The starting design was a 64-residue minibinder directed at YigI, a bacterial medium/long-chain acyl-CoA thioesterase.

Target sequence: MMVNEQFEMGRKALRAQAFSQLVGAELIAFDSGHVTLEIPIRDALLQQNGFVHGGVLSYAADNALTFVGGSVLGPNVLTSEYKINYLKPGIGDRLVAYGSVVYAGKRQAVCRCDVYVIAEDKADALCATAQGTIVTFESGGADTQAH

Starting binder sequence: MERITYGNLDIEYEREGSIALVRVYHRDSGYTLTIPILASKLGSIPRMARHYDKQYQERLRLLQ

Co-folded model of the target and the binder:
């Protein structure tokens, strides 16, 4: 697959997610084994104390894990499970989620995501880290039979 | 094609519409990264490259 083609497929997939459009996530970089998502921090994403809501951090990690897993498994993937550690408050101008692959098999991948908060004139801060398992499924065809 | 040096990073990139194909070489570690990036975000390349190099170096230490 041509690298530009994979990037455009990823952009299209992200834009098709209504929740991602609500959050304001943008695909910055994407190829086999790497994904970078960026989210501008705006007031709607903050919790009551002015920090980025933990749910937004979880969204960034979950989506980055799924995208980077899909980059090595194919587009028909789901997050099976993941664990996230919230490390520092998200205070800044934007979030950047870096996804990468720890292990890739035929039908599953173990992936990692680090979420940083970025502010001008400050060092980037690691505010969350996650690891998860991404698995393949068959789109539209052999539906699970188990309805 | 454009070339930029940032400290220990050698960066080459080539734009094609809204996407740029970027090649990064880390002179100290020998780590290379080739990745398509949103062309409007080329300024983010050094930050991204340093992060992925850091992850690569961490992985190498764990194998020792």
């Amino acid at each position: 697959m041509m690298v530009n083609e994979q990037f455009e497929m990823g952009r299209k997939a992200l834009r098709a997610q209504a929740f991602s459009q609500l959050v304001g996530a943008e695909l910055i970089a994407f190829d086999s084994g790497h994904v970078t998502l960026e989210i501008p921090i705006r007031d709607a994403l903050l919790q009551q104390n002015g920090f980025v809501h933990g749910g937004v951090l979880s969204y960034a990690a979950d989506n980055a894990l799924t995208f980077v897993g899909g980059s090595v498994l194919g587009p028909n993937v789901l997050t099976s499970e993941y664990k996230i550690n919230y490390l520092k408050p998200g205070i800044g101008d934007r979030l950047v989620a870096y996804g990468s692959v720890v292990y890739a098999g035929k039908r599953q991948a173990v992936c990692r995501c680090d979420v940083y908060v970025i502010a001008e004139d400050k060092a980037d801060a690691l505010c969350a880290t996650a690891q998860g398992t991404i698995v393949t499924f068959e789109s539209g065809g052999a539906d699970t039979q188990a309805h | 094609m454009e070339r930029i040096t940032y400290g220990n990073l050698d960066i080459e990139y080539e734009r094609e519409g809204s996407i740029a194909l970027v090649r990064v070489y880390h002179r100290d570690s020998g780590y290379t990264l080739t990745i398509p990036i949103l062309a409007s975000k080329l300024g983010s390349i050094p930050r991204m490259a340093r992060h992925y190099d850091k992850q690569y170096q961490e992985r190498l230490r764990l194998l020792q």

All structures and binding outcomes described here were computed, and none was measured.

The binder's fourth strand paired with a target strand, through backbone hydrogen bonds from Pro36 to target Phe30 and from Leu38 to target Ile28. On one side, binder Ser18, Ile19 and Leu21 met the target helix bearing Val3, Phe7 and Arg11. On the other, the binder's helix lay across the target sheet around His34, Tyr98 and Ser100.

Each variant was made from the best design up to that point, called the parent sequence. Residues belong to the binder unless assigned to the target.

## Variant 1: positions 18 and 48

Ser18→Asp with Met48→Arg was a predicted loss for binding, and the parent sequence was kept. Ser18, in a loop, had hydrogen-bonded to target Arg11, while Met48, in the helix, had rested against target Ala29 and Tyr98. The variant could not be placed reliably. A charge may have been unwelcome in the methionine's largely nonpolar surroundings, but the two effects were not separated.

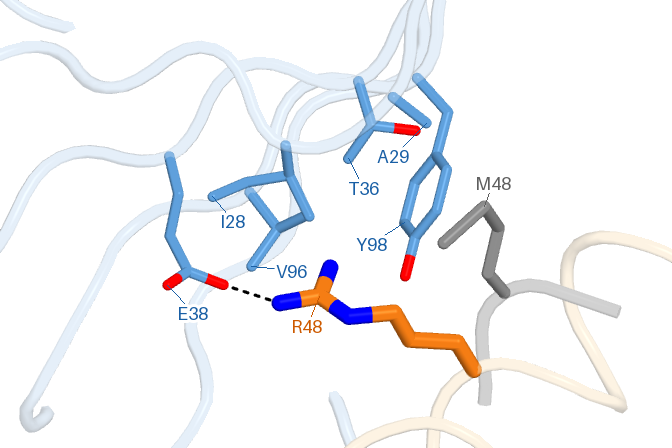
Met48→Arg, with the old side chain in gray, the new one in orange, and target residues including Ala29 and Tyr98 in blue. Each close-up shows one of several predicted models, with close polar atoms joined by dashes; the text follows the consensus of the predictions, so the two can differ.

## Variant 2: positions 13, 35, 40 and 45

Tyr13→Ile, Ile35→Leu, Ser40→Glu and Ile45→Leu were modeled together and appeared to impair binding, so none was retained. Only Ile35, on the pairing strand, had made steady contact, touching target Ala29, Phe30, Asp31 and His34. Leucine's different branching might have fitted less well, but without a dependable model of the complex the cause remained open.

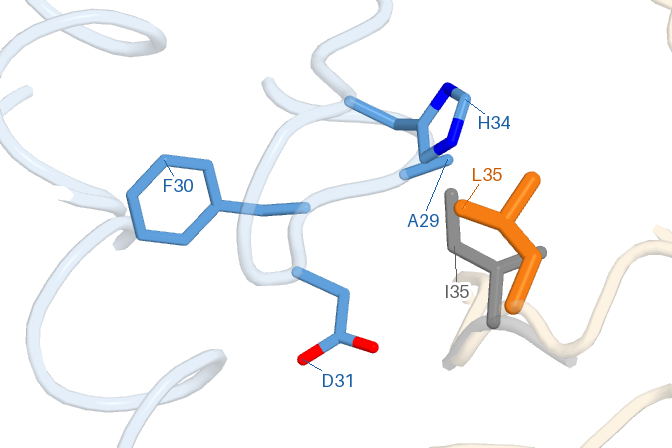
Ile35→Leu beside target Ala29, Phe30, Asp31 and His34.

## Variant 3: positions 55 and 59

Benchmarked against the parent sequence, the variant with Gln55→Leu and Arg59→Val ranked far lower for predicted binding and was dropped. In the helix, Gln55 had hydrogen-bonded to target Ser100 and Asp114, and Arg59 had grazed target Ser100 and Val101. Neither new side chain could form hydrogen bonds, but no convincing bound arrangement emerged to show which change mattered.

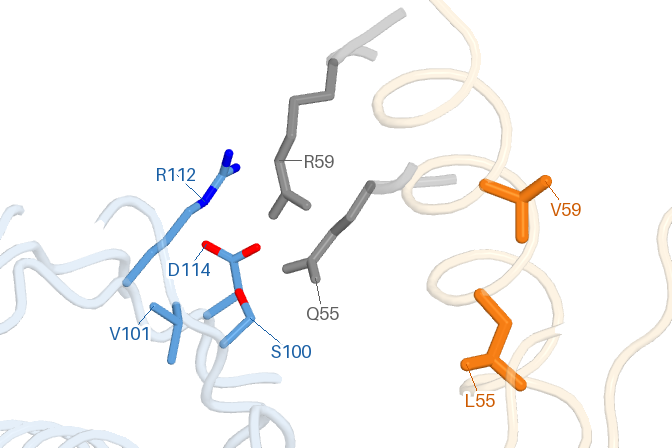
Gln55→Leu and Arg59→Val laid onto the earlier design's pose, near target Ser100, Val101 and Asp114.

## Variant 4: positions 18 and 37

Ser18→Asp with Ile37→Met was a computed gain for binding. Aspartate turned the hydrogen bond to target Arg11 into a salt bridge, despite the like charge of target Glu8 nearby. On the pairing strand, the longer methionine kept the contact with target Ile28 and also reached target Ala29. Either could have helped, and both entered the parent sequence.

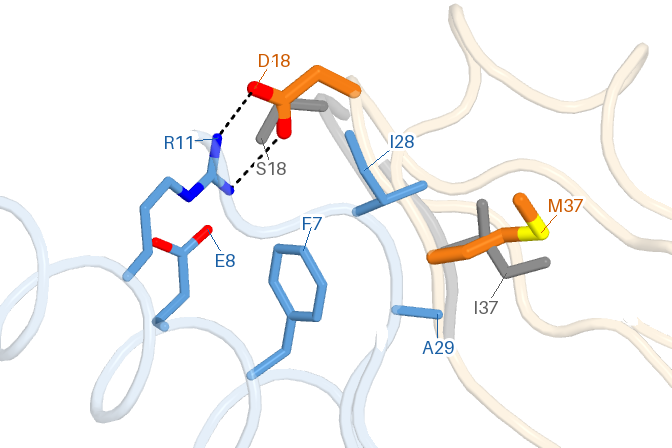
Ile37→Met and Ser18→Asp with target Glu8, Arg11, Ile28 and Ala29.

## Variant 5: position 37

The substitution modeled here was Met37→Glu, and it appeared to impair binding severely. The binder no longer had a well-defined position on the target. Methionine had covered target Ile28 and Ala29, where a carboxylate would probably have lost water without finding a partner. Met37 stayed.

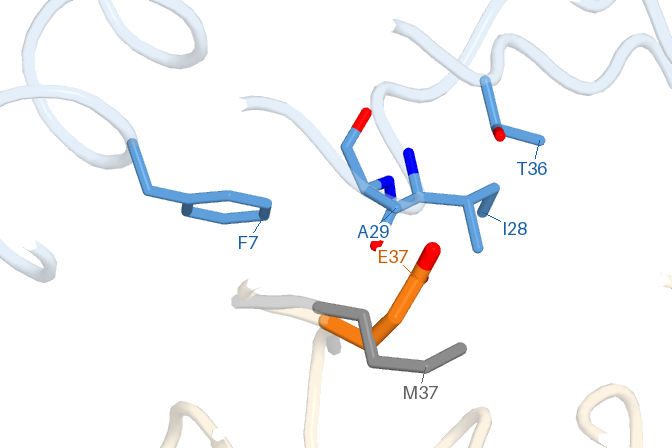
Met37→Glu laid onto the earlier design's pose, near target Ile28 and Ala29.

## Variant 6: positions 18 and 52

Compared with the parent sequence, Asp18→Glu with Tyr52→Leu ranked lower for predicted binding and was set aside. Glutamate preserved the salt bridge to target Arg11. Tyr52, in the helix, had lain against target His34 and Tyr98 and hydrogen-bonded to the target backbone at Val35 and Gly99; leucine merely brushed the histidine. Ile19, Leu33 and Ile35 also lost some packing, although Arg50 gained a salt bridge to target Asp124. Removing the tyrosine seemed the likelier cause.

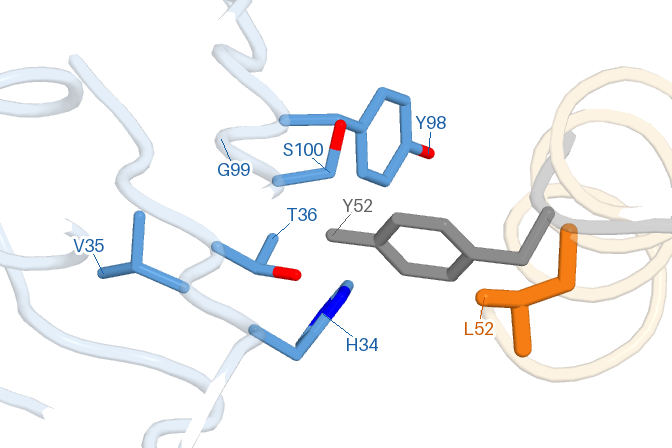
Tyr52→Leu among target His34, Val35, Tyr98 and Gly99.

## Variant 7: position 36

Pro36→Ala was a predicted gain for binding and was carried forward. Alanine kept the backbone pairing with target Phe30 and the contact with target Phe7, while trading packing on target Phe30 and Asp31 for target Val3. Proline lacks an amide hydrogen and restricts backbone geometry, so alanine plausibly suited the paired strand better.

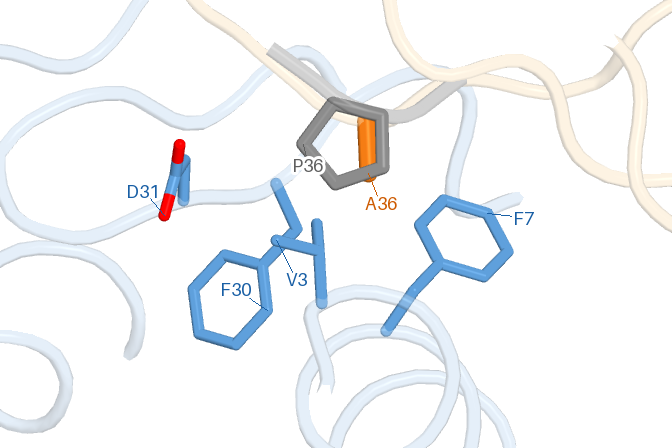
Pro36→Ala with target Val3, Phe7, Phe30 and Asp31.

## Variant 8: positions 28, 35 and 40

Modeled together, Asp28→Pro, Ile35→Gln and Ser40→Arg appeared to enhance binding, and all were adopted. Loop position 28 made no lasting contact in either form. Gln35 retained much of the isoleucine's packing and added a hydrogen bond to target Asp31. Arg40 formed a salt bridge with target Glu26, where serine had had no steady partner.

Among other adjustments, Tyr56 gained a hydrogen bond to target His34 and Glu16 lost one to target Asn4. Pairing with the target's acidic groups was a reasonable explanation, though no substitution could be credited alone.

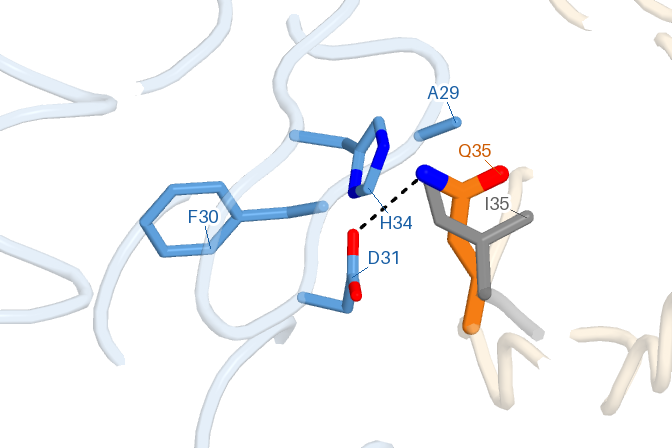
Ile35→Gln beside target Ala29, Phe30, Asp31 and His34.

## Variant 9: positions 52 and 53

Against the parent sequence, Tyr52→Leu with Asp53→Glu ranked lower for computed binding and was not kept. Packing against target His34 dwindled to a marginal contact, and Tyr56 lost its hydrogen bond to the same residue. Neither acid at position 53 engaged the target steadily, which pointed toward the missing aromatic ring.

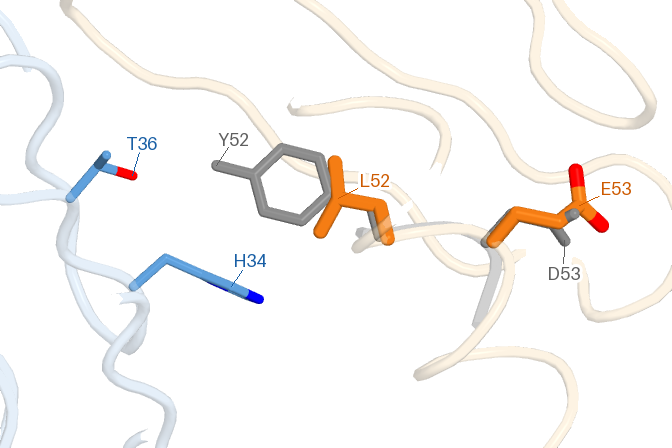
Tyr52→Leu and Asp53→Glu near target His34 and Thr36.

## Variant 10: positions 19, 21, 36 and 41

The combination of Ile19→Gln, Leu21→Phe, Ala36→Glu and Lys41→Arg was a large predicted loss for binding and was discarded. Gln19 hydrogen-bonded to target Glu8 instead of packing against it, Phe21 scarcely reached the target, and Arg41 reproduced the lysine's contacts. Glu36 kept the backbone pairing but exchanged target Val3 for Asn4, while Thr34 lost target Val3 and Gln35 its bond to target Asp31. A charge against target Phe7 may have been costly, but this was not isolated.

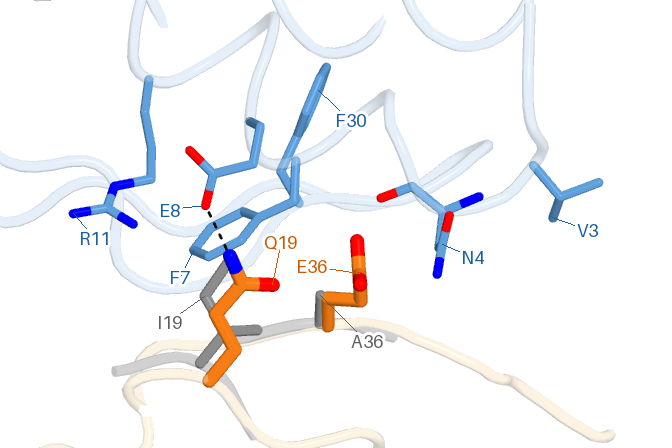
Ala36→Glu and Ile19→Gln with target Val3, Asn4, Phe7, Glu8 and Phe30.

## Variant 11: positions 37 and 40

This model combined Met37→Ala and Arg40→Asp, which appeared to impair binding greatly. Alanine still touched target Ala29 but fell short of target Ile28. Aspartate gave up the salt bridge to target Glu26, and new packing by Met48 evidently did not compensate. Both losses could have contributed, and the parent sequence stood.

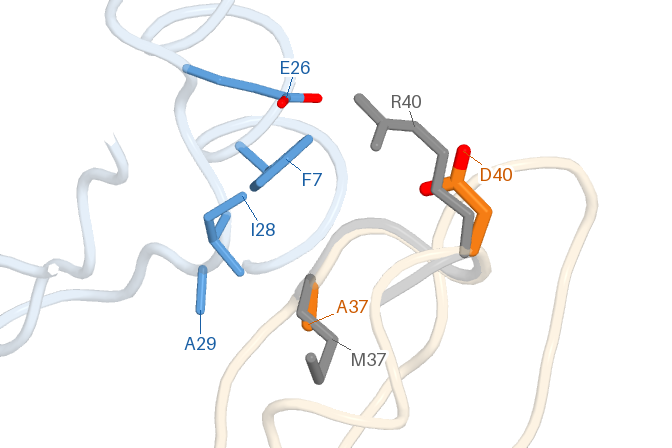
Met37→Ala and Arg40→Asp with target Glu26, Ile28 and Ala29.

## Variant 12: positions 40, 41, 55 and 58

Benchmarked against the parent sequence, the variant carrying Arg40→Lys, Lys41→Arg, Gln55→Asn and Glu58→Asp ranked far lower for predicted binding and was rejected. The exchanged basic residues kept their salt bridges to target Glu26 and Glu38. In the helix, however, Asn55 lost the hydrogen bond to target Ser100, Asp58 lost the salt bridge to target Arg112, and Tyr56 no longer bonded to target His34. Although every substitution conserved charge, the shorter reach may have mattered.

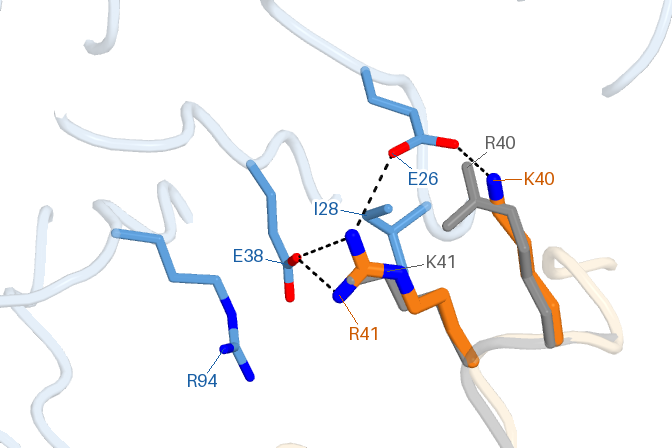
Lys41→Arg and Arg40→Lys with target Glu26, Ile28, Glu38 and Arg94.

## Variant 13: position 52

Tyr52→Leu alone was a computed loss for binding, so tyrosine remained. Leucine again made only glancing contact with target His34, and nothing else changed at the interface. This isolated the substitution shared by variants 6 and 9, and suggested that a broad aromatic ring covered the histidine better than a branched aliphatic group.

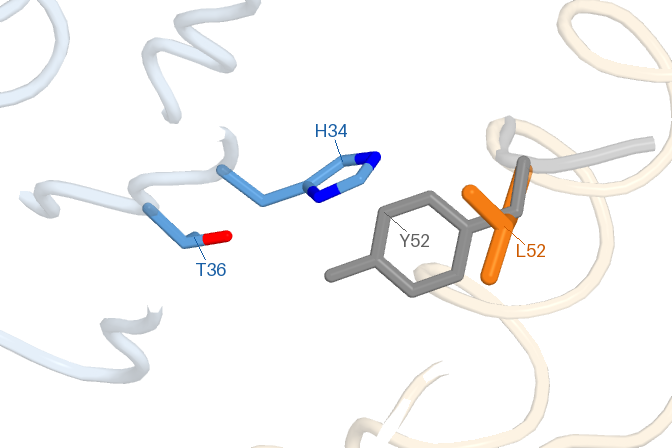
Tyr52→Leu near target His34 and Thr36.

## Variant 14: positions 19, 21, 48 and 55

When Ile19→Leu, Leu21→Ile, Met48→Ile and Gln55→Val were modeled, they appeared to enhance binding, giving a new parent sequence. On the third strand, Leu19 kept target Phe7 and exchanged target Glu8 for Asn4, while Ile21 firmed up a faint contact with target Val3 and Asn4. Position 48 remained peripheral. Val55 surrendered the hydrogen bond to target Ser100, which was therefore dispensable here, and Lys54 gained a salt bridge to target Asp114. That bridge or the closer fit to the target helix could have explained the result.

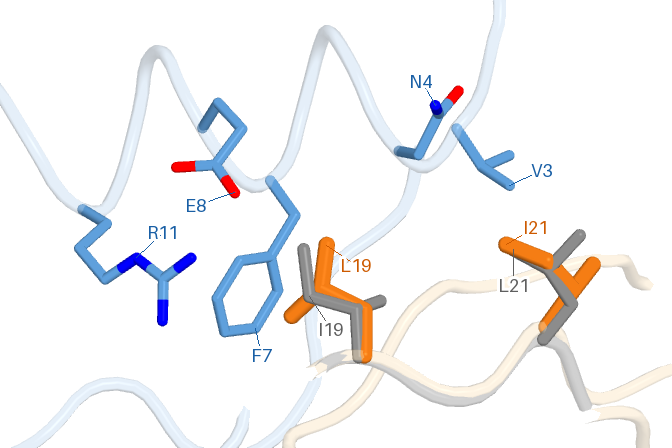
Ile19→Leu and Leu21→Ile against target Val3, Asn4, Phe7 and Glu8.

## Variant 15: positions 19 and 53

Relative to the parent sequence, Leu19→Ile with Asp53→Glu ranked lower for predicted binding and was dropped. Ile19 shifted back from target Asn4 to Glu8. Position 53 still had no steady partner, but its neighbor Lys54 lost its links to target Asp114 and Tyr116. The result was consistent with a preference for Leu19, although an indirect effect of Glu53 was also possible.

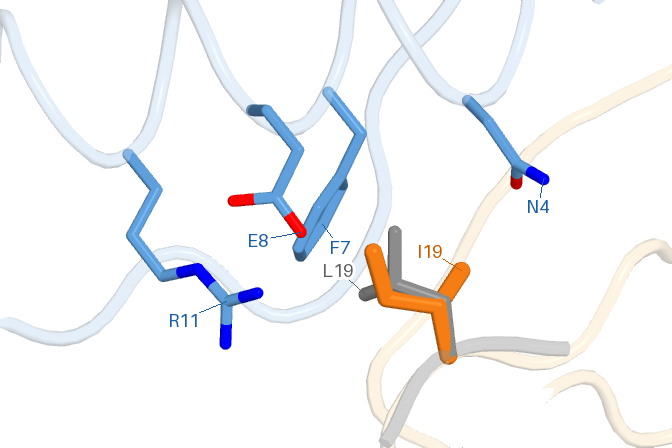
Leu19→Ile with target Asn4, Phe7, Glu8 and Arg11.

## Variant 16: positions 18 and 44

Asp18→Ser with Ser44→Gln was a large loss for modeled binding, and neither was kept. Gln44, in the helix, turned a slight contact with target Glu38 into a hydrogen bond, but Ser18 lost hold of target Arg11. The missing salt bridge was the more apparent explanation, though a cost from the larger glutamine could not be excluded.

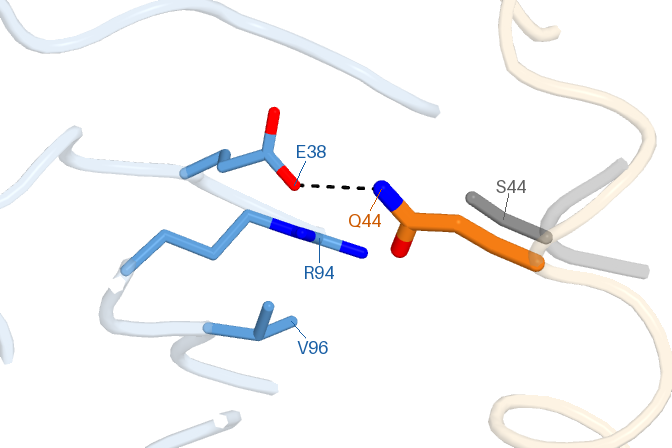
Ser44→Gln near target Glu38, Arg94 and Val96.

## Variant 17: positions 38 and 59

The changes modeled next were Leu38→Phe and Arg59→Lys, which appeared to impair binding sharply and were not adopted. Lys59 maintained the hydrogen bond to the backbone of target Val101. Phe38 still met target Phe7 and reached target Arg11 and Glu26, but lost both packing and backbone pairing with target Ile28. Asp18 also lost its salt bridge to target Arg11. The bulky ring probably disturbed this end of the paired strands.

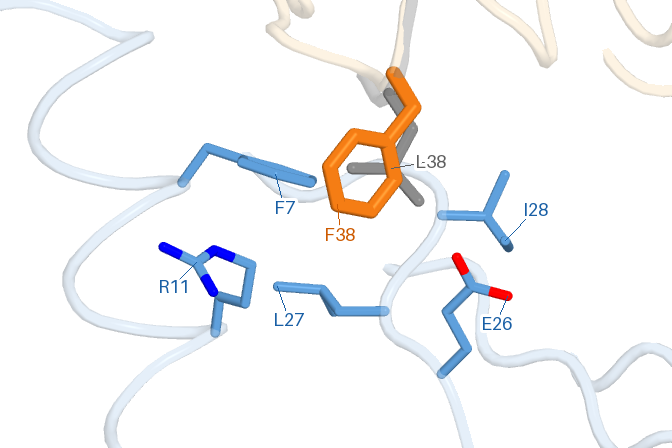
Leu38→Phe among target Phe7, Arg11, Glu26 and Ile28.

## Variant 18: position 58

Set against the parent sequence, Glu58→Lys ranked far lower for predicted binding, so glutamate was retained. Glu58 had by now only skimmed target Arg112, and lysine found no stable contact. The binder shifted on the target, and Lys54 lost its bonds to target Asp114 and Tyr116. Repulsion from the arginine may have displaced the helix, since charges act beyond direct contact.

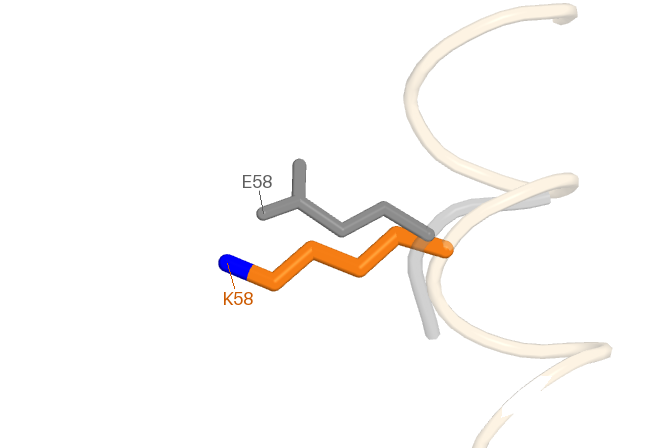
Glu58→Lys, with the old binder laid onto the new pose and no target residue close enough to be drawn.

## The resulting design and the target's preferences

The best design was variant 14, which ranked far above the starting design for predicted binding and had a confidently modeled interface. It carried Ser18→Asp, Ile19→Leu, Leu21→Ile, Asp28→Pro, Ile35→Gln, Pro36→Ala, Ile37→Met, Ser40→Arg, Met48→Ile and Gln55→Val.

Final binder sequence: MERITYGNLDIEYEREGDLAIVRVYHRPSGYTLTQAMLARKLGSIPRIARHYDKVYQERLRLLQ

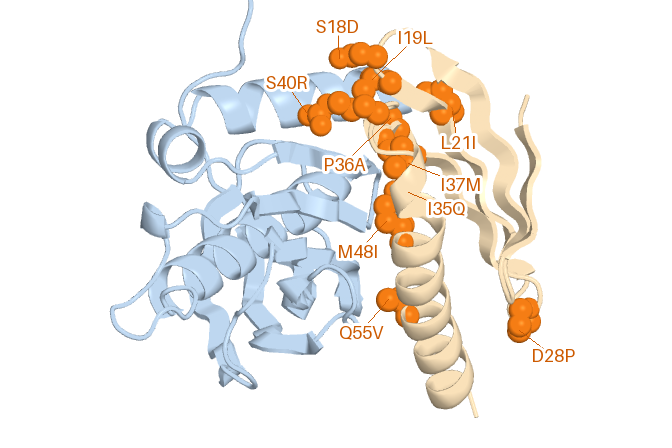
The whole final complex, with the target in pale blue, the binder in pale orange, and side chains that differ from the start as orange spheres.

The predictions favored a binder strand paired with target Ile28 and Phe30 and bearing nonpolar side chains of suitable size: small at 36, long and flexible at 37, and leucine at 38. Aliphatic residues at 19 and 21 extended this surface over target Val3, Asn4 and Phe7, while aromatic Tyr52 covered target His34.

Around this center, the favored designs matched the target's charges. Acidic Asp18 and Glu58 faced target Arg11 and Arg112, and basic Arg40, Lys41, Arg47 and Lys54 faced target Glu26, Glu38, Asp124 and Asp114, respectively. Of these positions, only 58 was tested alone.

Single substitutions argued against proline at 36, glutamate at 37, leucine at 52 and lysine at 58. Less certainly, because the changes came in groups, the predictions also disfavored an acid at 36 or 40, alanine at 37, a bulky ring at 38, and removal of the negative charge at 18.